Researcher: This site on a TrkA domain protein from Actinomycetes mixes hydrophobic, polar and charged side chains across neighbouring strands. How does a nanobody cover such a surface without stranding polar groups away from water?

The target sequence is: MGKGVHIQELPGLGTRYDVDLRSSDGERVSIVVSRDGKRHLYVFTSRSDEPAAVVELTEEQARKIGAVLAGTFFTD

The starting nanobody is: QLQLVESGGGLVQAGGSMRLSCAASGSIALYSMGWHRQAPGKQRELVAAIELGVKGYDDSVKGRFTISRDNTKNTVYLQMNSLKVEDTAVYYCARQDRYDSDLIYWGQGTQVTVSS

Modeller: We can compare variants, though every structure and outcome here is computed, not measured. Numbering runs sequentially along each chain, with no antibody scheme. Initially, the binder's CDR1 loop lies against target Phe44 and Asp49. CDR2 covers target Leu10, Leu13, Arg16, Val32, His40 and Tyr42, while CDR3 meets target His6, Gln8, Glu9, Arg16 and Asp18. Each round alters the working design, meaning the best so far.

Researcher: Would aspartate in place of binder Arg98 help or hurt the interaction?

Modeller: It is predicted to hurt. This CDR3 arginine forms a salt bridge with target Asp18. It also rests against target Arg16, despite their like charges, and makes a backbone hydrogen bond to it. With aspartate, no reliable binding arrangement emerges. Plausibly, the shorter, acidic side chain loses that packing and repels Asp18.

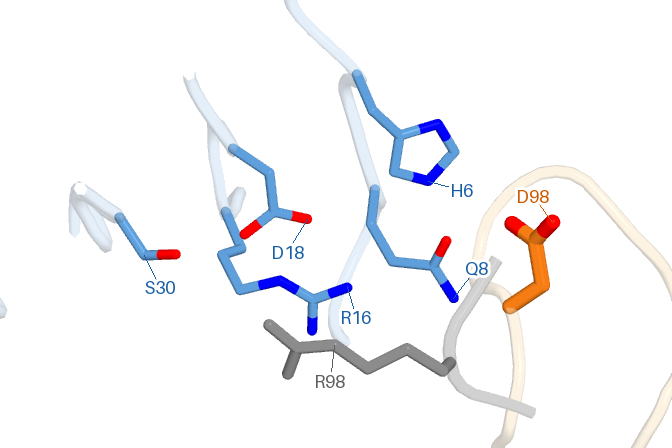
Aspartate (orange) in place of binder Arg98 (gray), laid onto the earlier pose, with target residues including Arg16 and Asp18 in blue. Dashes in these pictures mark polar contacts in a single prediction; the discussion ignores those that don't recur across predictions.

Researcher: Quick check on glutamate in place of binder Gly56: gain, loss, or wash?

Modeller: A predicted loss. The CDR2 glycine only grazes target Gly12 and Leu13, and the variant cannot be placed with confidence. There may be little room for a charged side chain beside that uncharged stretch.

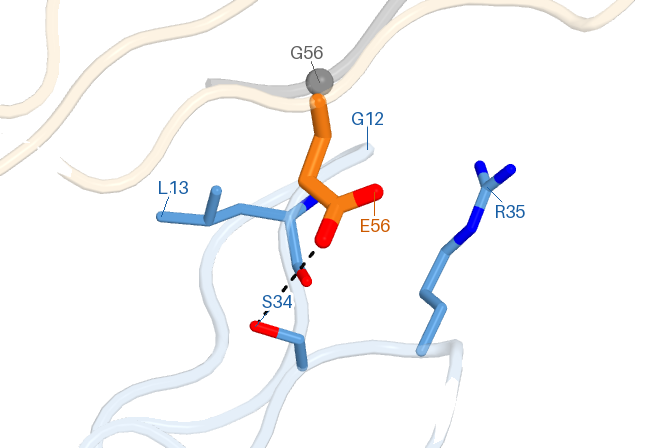
Glutamate in place of binder Gly56, with target Gly12, Leu13, Ser34 and Arg35.

Researcher: Where does lysine in place of binder Val54 land relative to the working design?

Modeller: Below it, as modelled. The CDR2 valine nestles against target Val32 and His40, whereas the lysine variant's placement is uncertain. Burying a charge against that partly hydrophobic patch is probably costly.

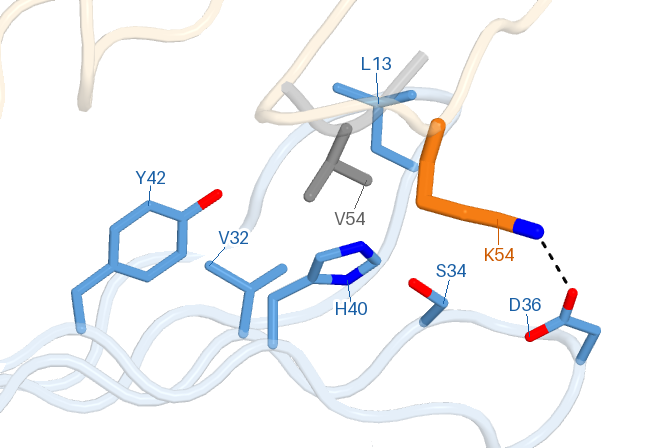
Lysine in place of binder Val54, with target Leu13, Val32, His40 and Tyr42.

Researcher: Verdict on leucine in place of binder Arg98?

Modeller: Strongly detrimental in the prediction, with no dependable complex. Leucine removes the like charge beside target Arg16, but cannot form the salt bridge to Asp18. Taken with the aspartate result, this suggests that arginine's reach and charge pairing outweigh any repulsion.

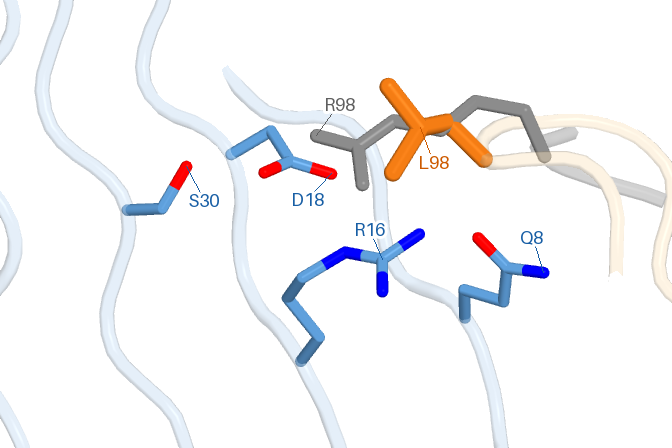
Leucine in place of binder Arg98, with target Gln8, Arg16 and Asp18.

Researcher: Would tryptophan in place of binder Val54 help or hurt?

Modeller: It is expected to hurt. Valine's fit against target Val32 and His40 gives way to an unsettled model. Hydrophobicity alone seems insufficient: tryptophan, like lysine, may simply be too large here.

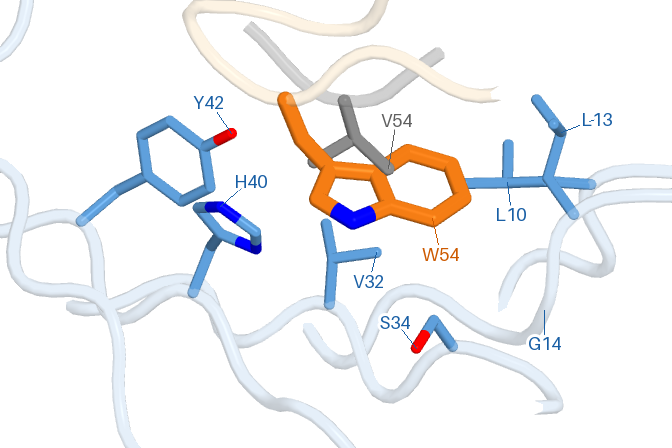
Tryptophan in place of binder Val54, with target Leu13, Val32, His40 and Tyr42.

Researcher: Tyrosine in place of binder Asp97: gain, loss, or wash?

Modeller: A computed loss. This CDR3 aspartate makes a backbone hydrogen bond to target Gln8, and the variant has no trustworthy placement. Tyrosine has the same backbone atoms, so that contact alone does not explain the result.

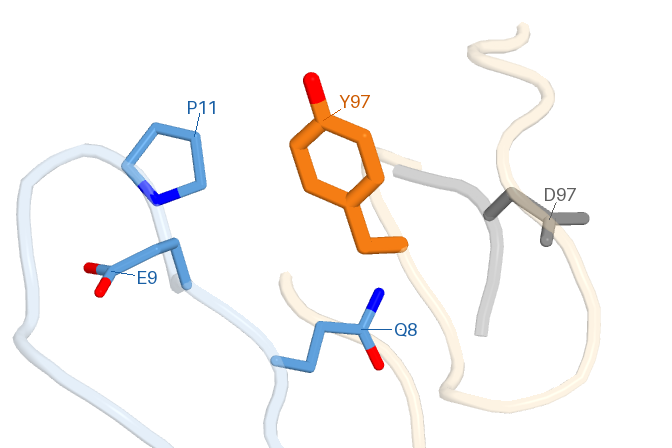
Tyrosine in place of binder Asp97, with target Gln8, Glu9 and Pro11.

Researcher: Where does tyrosine in place of binder Ser101 land?

Modeller: Below the working design, by prediction. The CDR3 serine just brushes target Gln8 and Glu9, and with tyrosine the binding geometry is unresolved. Light contact need not mean spare room, and the ring may crowd the loop.

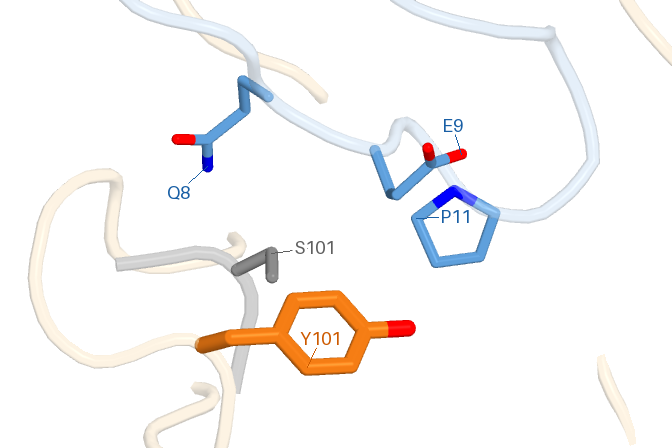
Tyrosine in place of binder Ser101, laid onto the earlier pose, with target Gln8, Glu9 and Pro11.

Researcher: Verdict on threonine in place of binder Gly56?

Modeller: Detrimental, as computed. Glycine skims target Gly12 and Leu13, while threonine yields no convincing complex. Since both a neutral and an acidic replacement fare worse, I infer a need for glycine's small size or backbone freedom.

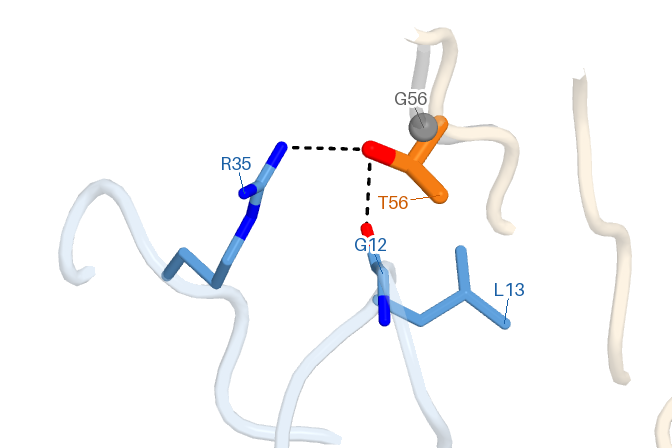
Threonine in place of binder Gly56, with target Gly12, Leu13 and Arg35.

Researcher: Would isoleucine in place of binder Val54 help or hurt?

Modeller: Neither, really, in the prediction. Isoleucine keeps the contacts with target Val32 and His40 and also reaches Tyr42, without clear benefit. Compact, branched hydrophobic side chains apparently fit where lysine and tryptophan do not. Valine stays, and the working design is still the starting sequence.

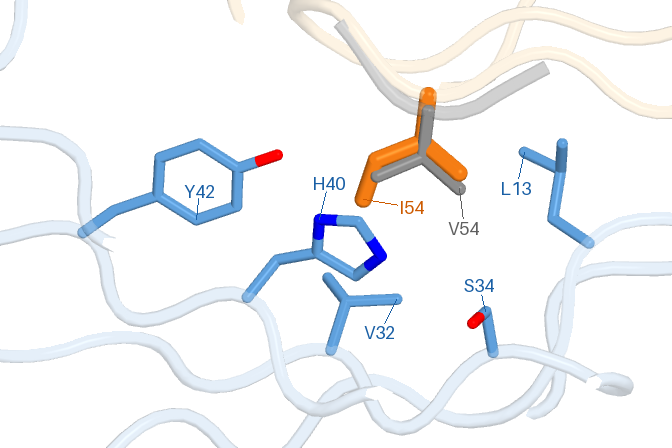
Isoleucine in place of binder Val54, with target Val32, His40 and Tyr42.

Researcher: Quick check on tryptophan in place of binder Tyr99: gain, loss, or wash?

Modeller: A predicted gain, and the mutation is carried forward. The CDR3 tyrosine leans on target His6. Tryptophan keeps that contact, extends to Asp18 and adds a backbone hydrogen bond to Gln8, while binder Ser101 settles against that same glutamine. The broader ring probably seats the loop more snugly.

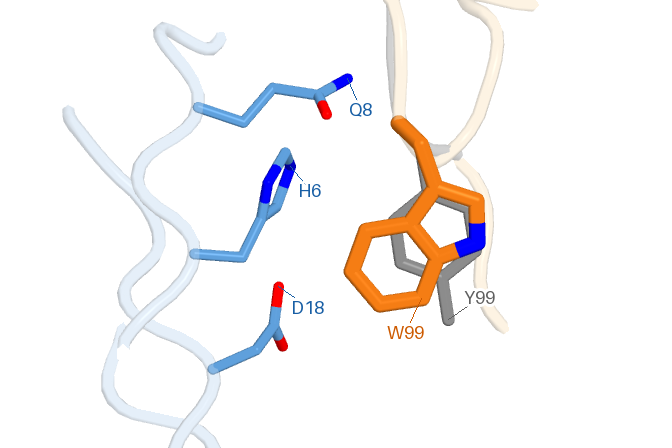
Tryptophan in place of binder Tyr99, with target His6, Gln8 and Asp18.

Researcher: Where does threonine in place of binder Gly53 land?

Modeller: On par with the working design, as modelled. In CDR2, glycine's backbone hydrogen bond to target Tyr42 gives way to one from the threonine side chain, and binder Val54 gains contact with target Leu13. It looks like an even trade, so glycine stays in this round.

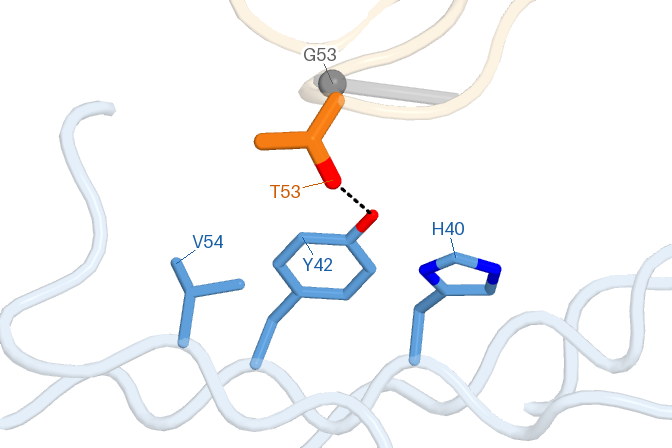
Threonine in place of binder Gly53, with the target's His40, Tyr42 and Val54.

Researcher: Verdict on lysine in place of binder Trp99?

Modeller: Predicted to be detrimental. Tryptophan contacts target His6 and Asp18, with a backbone hydrogen bond to Gln8, while the lysine variant finds no reliable position. Lysine could in principle pair with Asp18, but an aromatic face against His6 appears to matter more.

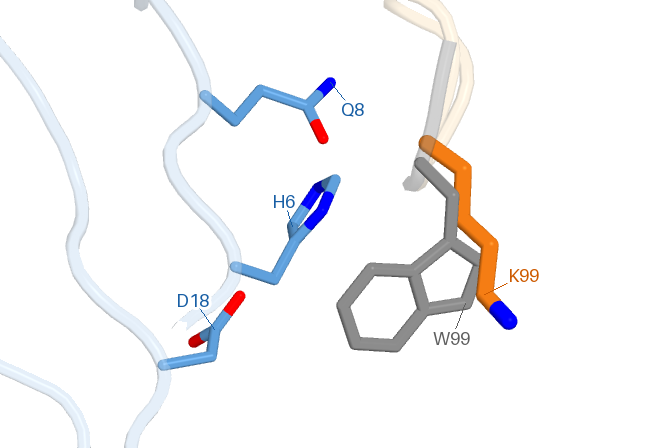
Lysine in place of binder Trp99, with target His6, Gln8 and Asp18.

Researcher: Would phenylalanine in place of binder Glu51 help or hurt?

Modeller: It is predicted to help greatly, and joins the working design. The CDR2 glutamate lies against target Leu10 and Arg16, forming a salt bridge with the latter. Phenylalanine gives up the bridge, still touches both residues and adds Val32. A ring probably suits this largely hydrophobic spot better than a carboxylate, which must shed water to enter.

Contacts shift elsewhere too. Binder Val54 reaches target Leu13, and binder Leu30 gains a backbone hydrogen bond to target Arg16. The backbone bond of binder Arg98 moves from target Arg16 to His6, while binder Gln96 and Trp99 lose their hydrogen bonds to target Gln8. The benefit may therefore be more than local.

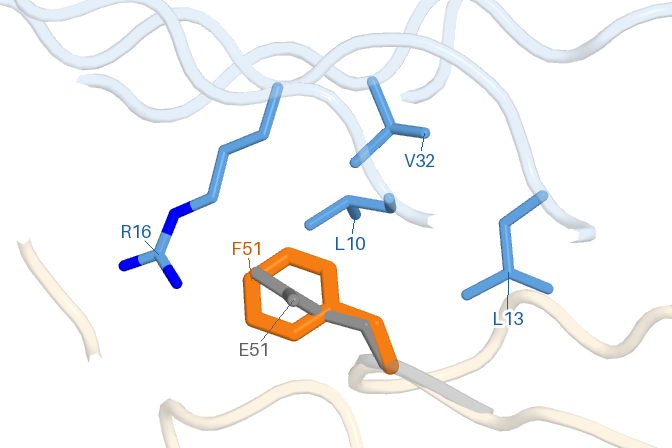
Phenylalanine in place of binder Glu51, with target Leu10, Leu13, Arg16 and Val32.

Researcher: Methionine in place of binder Ala29: gain, loss, or wash?

Modeller: A computed wash, so alanine stays. This CDR1 position already touches target Asp49. Methionine adds Glu50, while binder Arg98 loses its backbone hydrogen bond to target His6. Extra hydrophobic bulk presumably earns little against acidic residues.

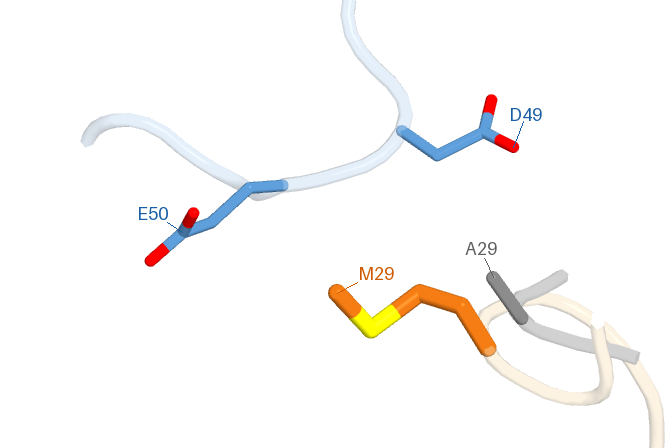
Methionine in place of binder Ala29, with target Asp49 and Glu50.

Researcher: Where does threonine in place of binder Gly53 land relative to the current working design?

Modeller: Above it in the prediction, and it is kept. The backbone hydrogen bond to target Tyr42 now survives, and threonine adds both a side-chain hydrogen bond and close contact with that tyrosine. Binder Phe51 is the only sequence difference from the earlier round with this mutation, so it plausibly positions CDR2 to let these interactions coexist.

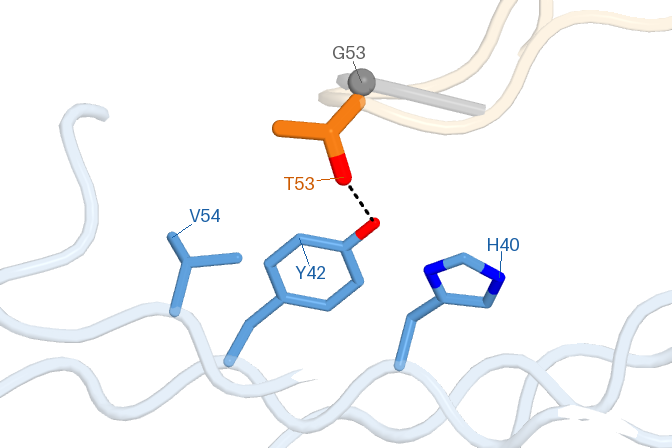
Threonine in place of binder Gly53, with the target's His40, Tyr42 and Val54.

Researcher: Verdict on lysine in place of binder Thr53?

Modeller: Strongly detrimental, as modelled. The backbone hydrogen bond to target Tyr42 remains, but the side-chain bond and packing disappear. A long, flexible, charged residue seems a poor substitute for threonine's closely held hydroxyl and methyl groups.

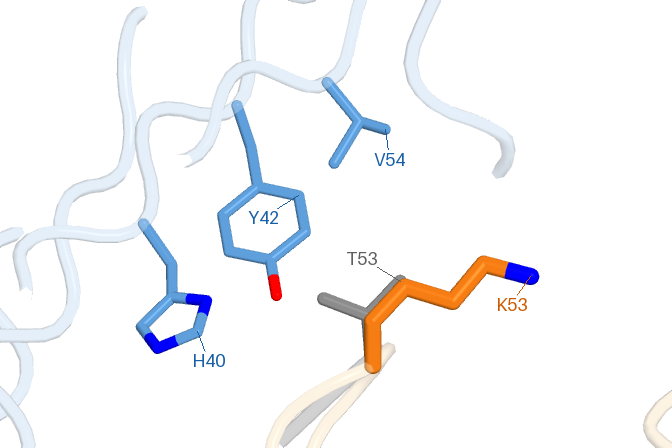
Lysine in place of binder Thr53, with the target's His40, Tyr42 and Val54.

Researcher: Would isoleucine in place of binder Leu52 help or hurt?

Modeller: Neither, by prediction. Both isomers rest against target Tyr42, suggesting that this CDR2 position tolerates either branching pattern. Leucine stays.

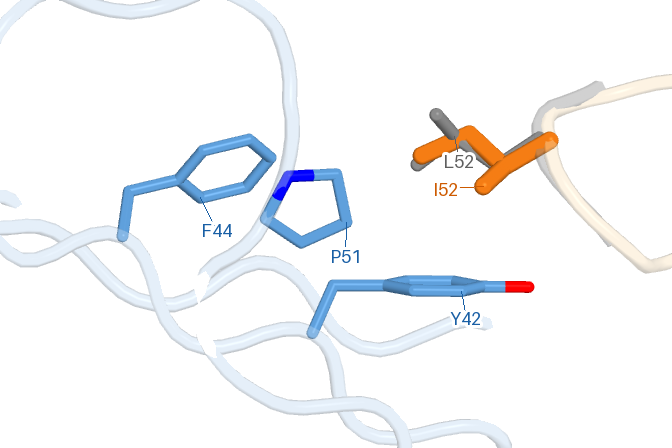
Isoleucine in place of binder Leu52, with target Tyr42, Phe44 and Pro51.

Researcher: Which design ranks best overall?

Modeller: The one with phenylalanine in place of Glu51, threonine in place of Gly53 and tryptophan in place of Tyr99. It is predicted to be far better than the start, and its interface is modelled with confidence.

Its sequence is: QLQLVESGGGLVQAGGSMRLSCAASGSIALYSMGWHRQAPGKQRELVAAIFLTVKGYDDSVKGRFTISRDNTKNTVYLQMNSLKVEDTAVYYCARQDRWDSDLIYWGQGTQVTVSS

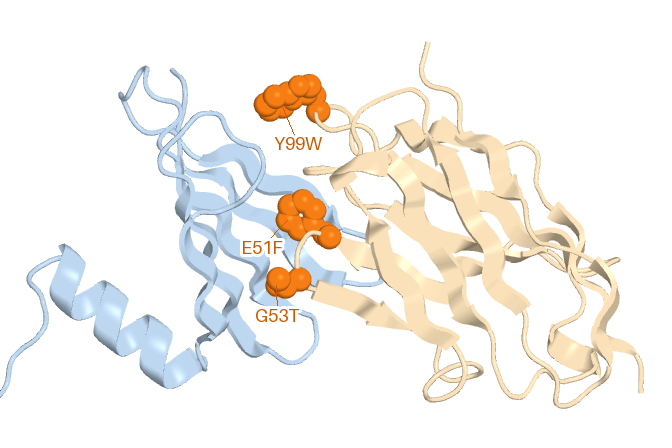
The whole final complex, with the target pale blue, the binder pale orange and side chains that differ from the start as orange spheres.

Researcher: What does this target want from a binder?

Modeller: The predictions favor a largely hydrophobic CDR2: phenylalanine at 51 against target Leu10, Arg16 and Val32, leucine or isoleucine at 52 against Tyr42, and valine or isoleucine at 54 against Val32 and His40. With that phenylalanine present, they favor threonine at 53 to touch and hydrogen-bond target Tyr42.

In CDR3, they favor arginine at 98 to pair with target Asp18, and tryptophan at 99, whose contact with target His6 persists in the final model. Binder Gln96 and Asp97 supply hydrogen bonds along target Gln8 and Glu9. Binder Leu30, Leu46 and Ala49 add packing, though no variant tests them.

The predictions argue against replacing binder Gly56 or Arg98, and against lysine at 53, 54 or 99. They also disfavor tryptophan at 54 and tyrosine at 97 or 101, so aromatic bulk appears useful only where the target offers a surface to receive it.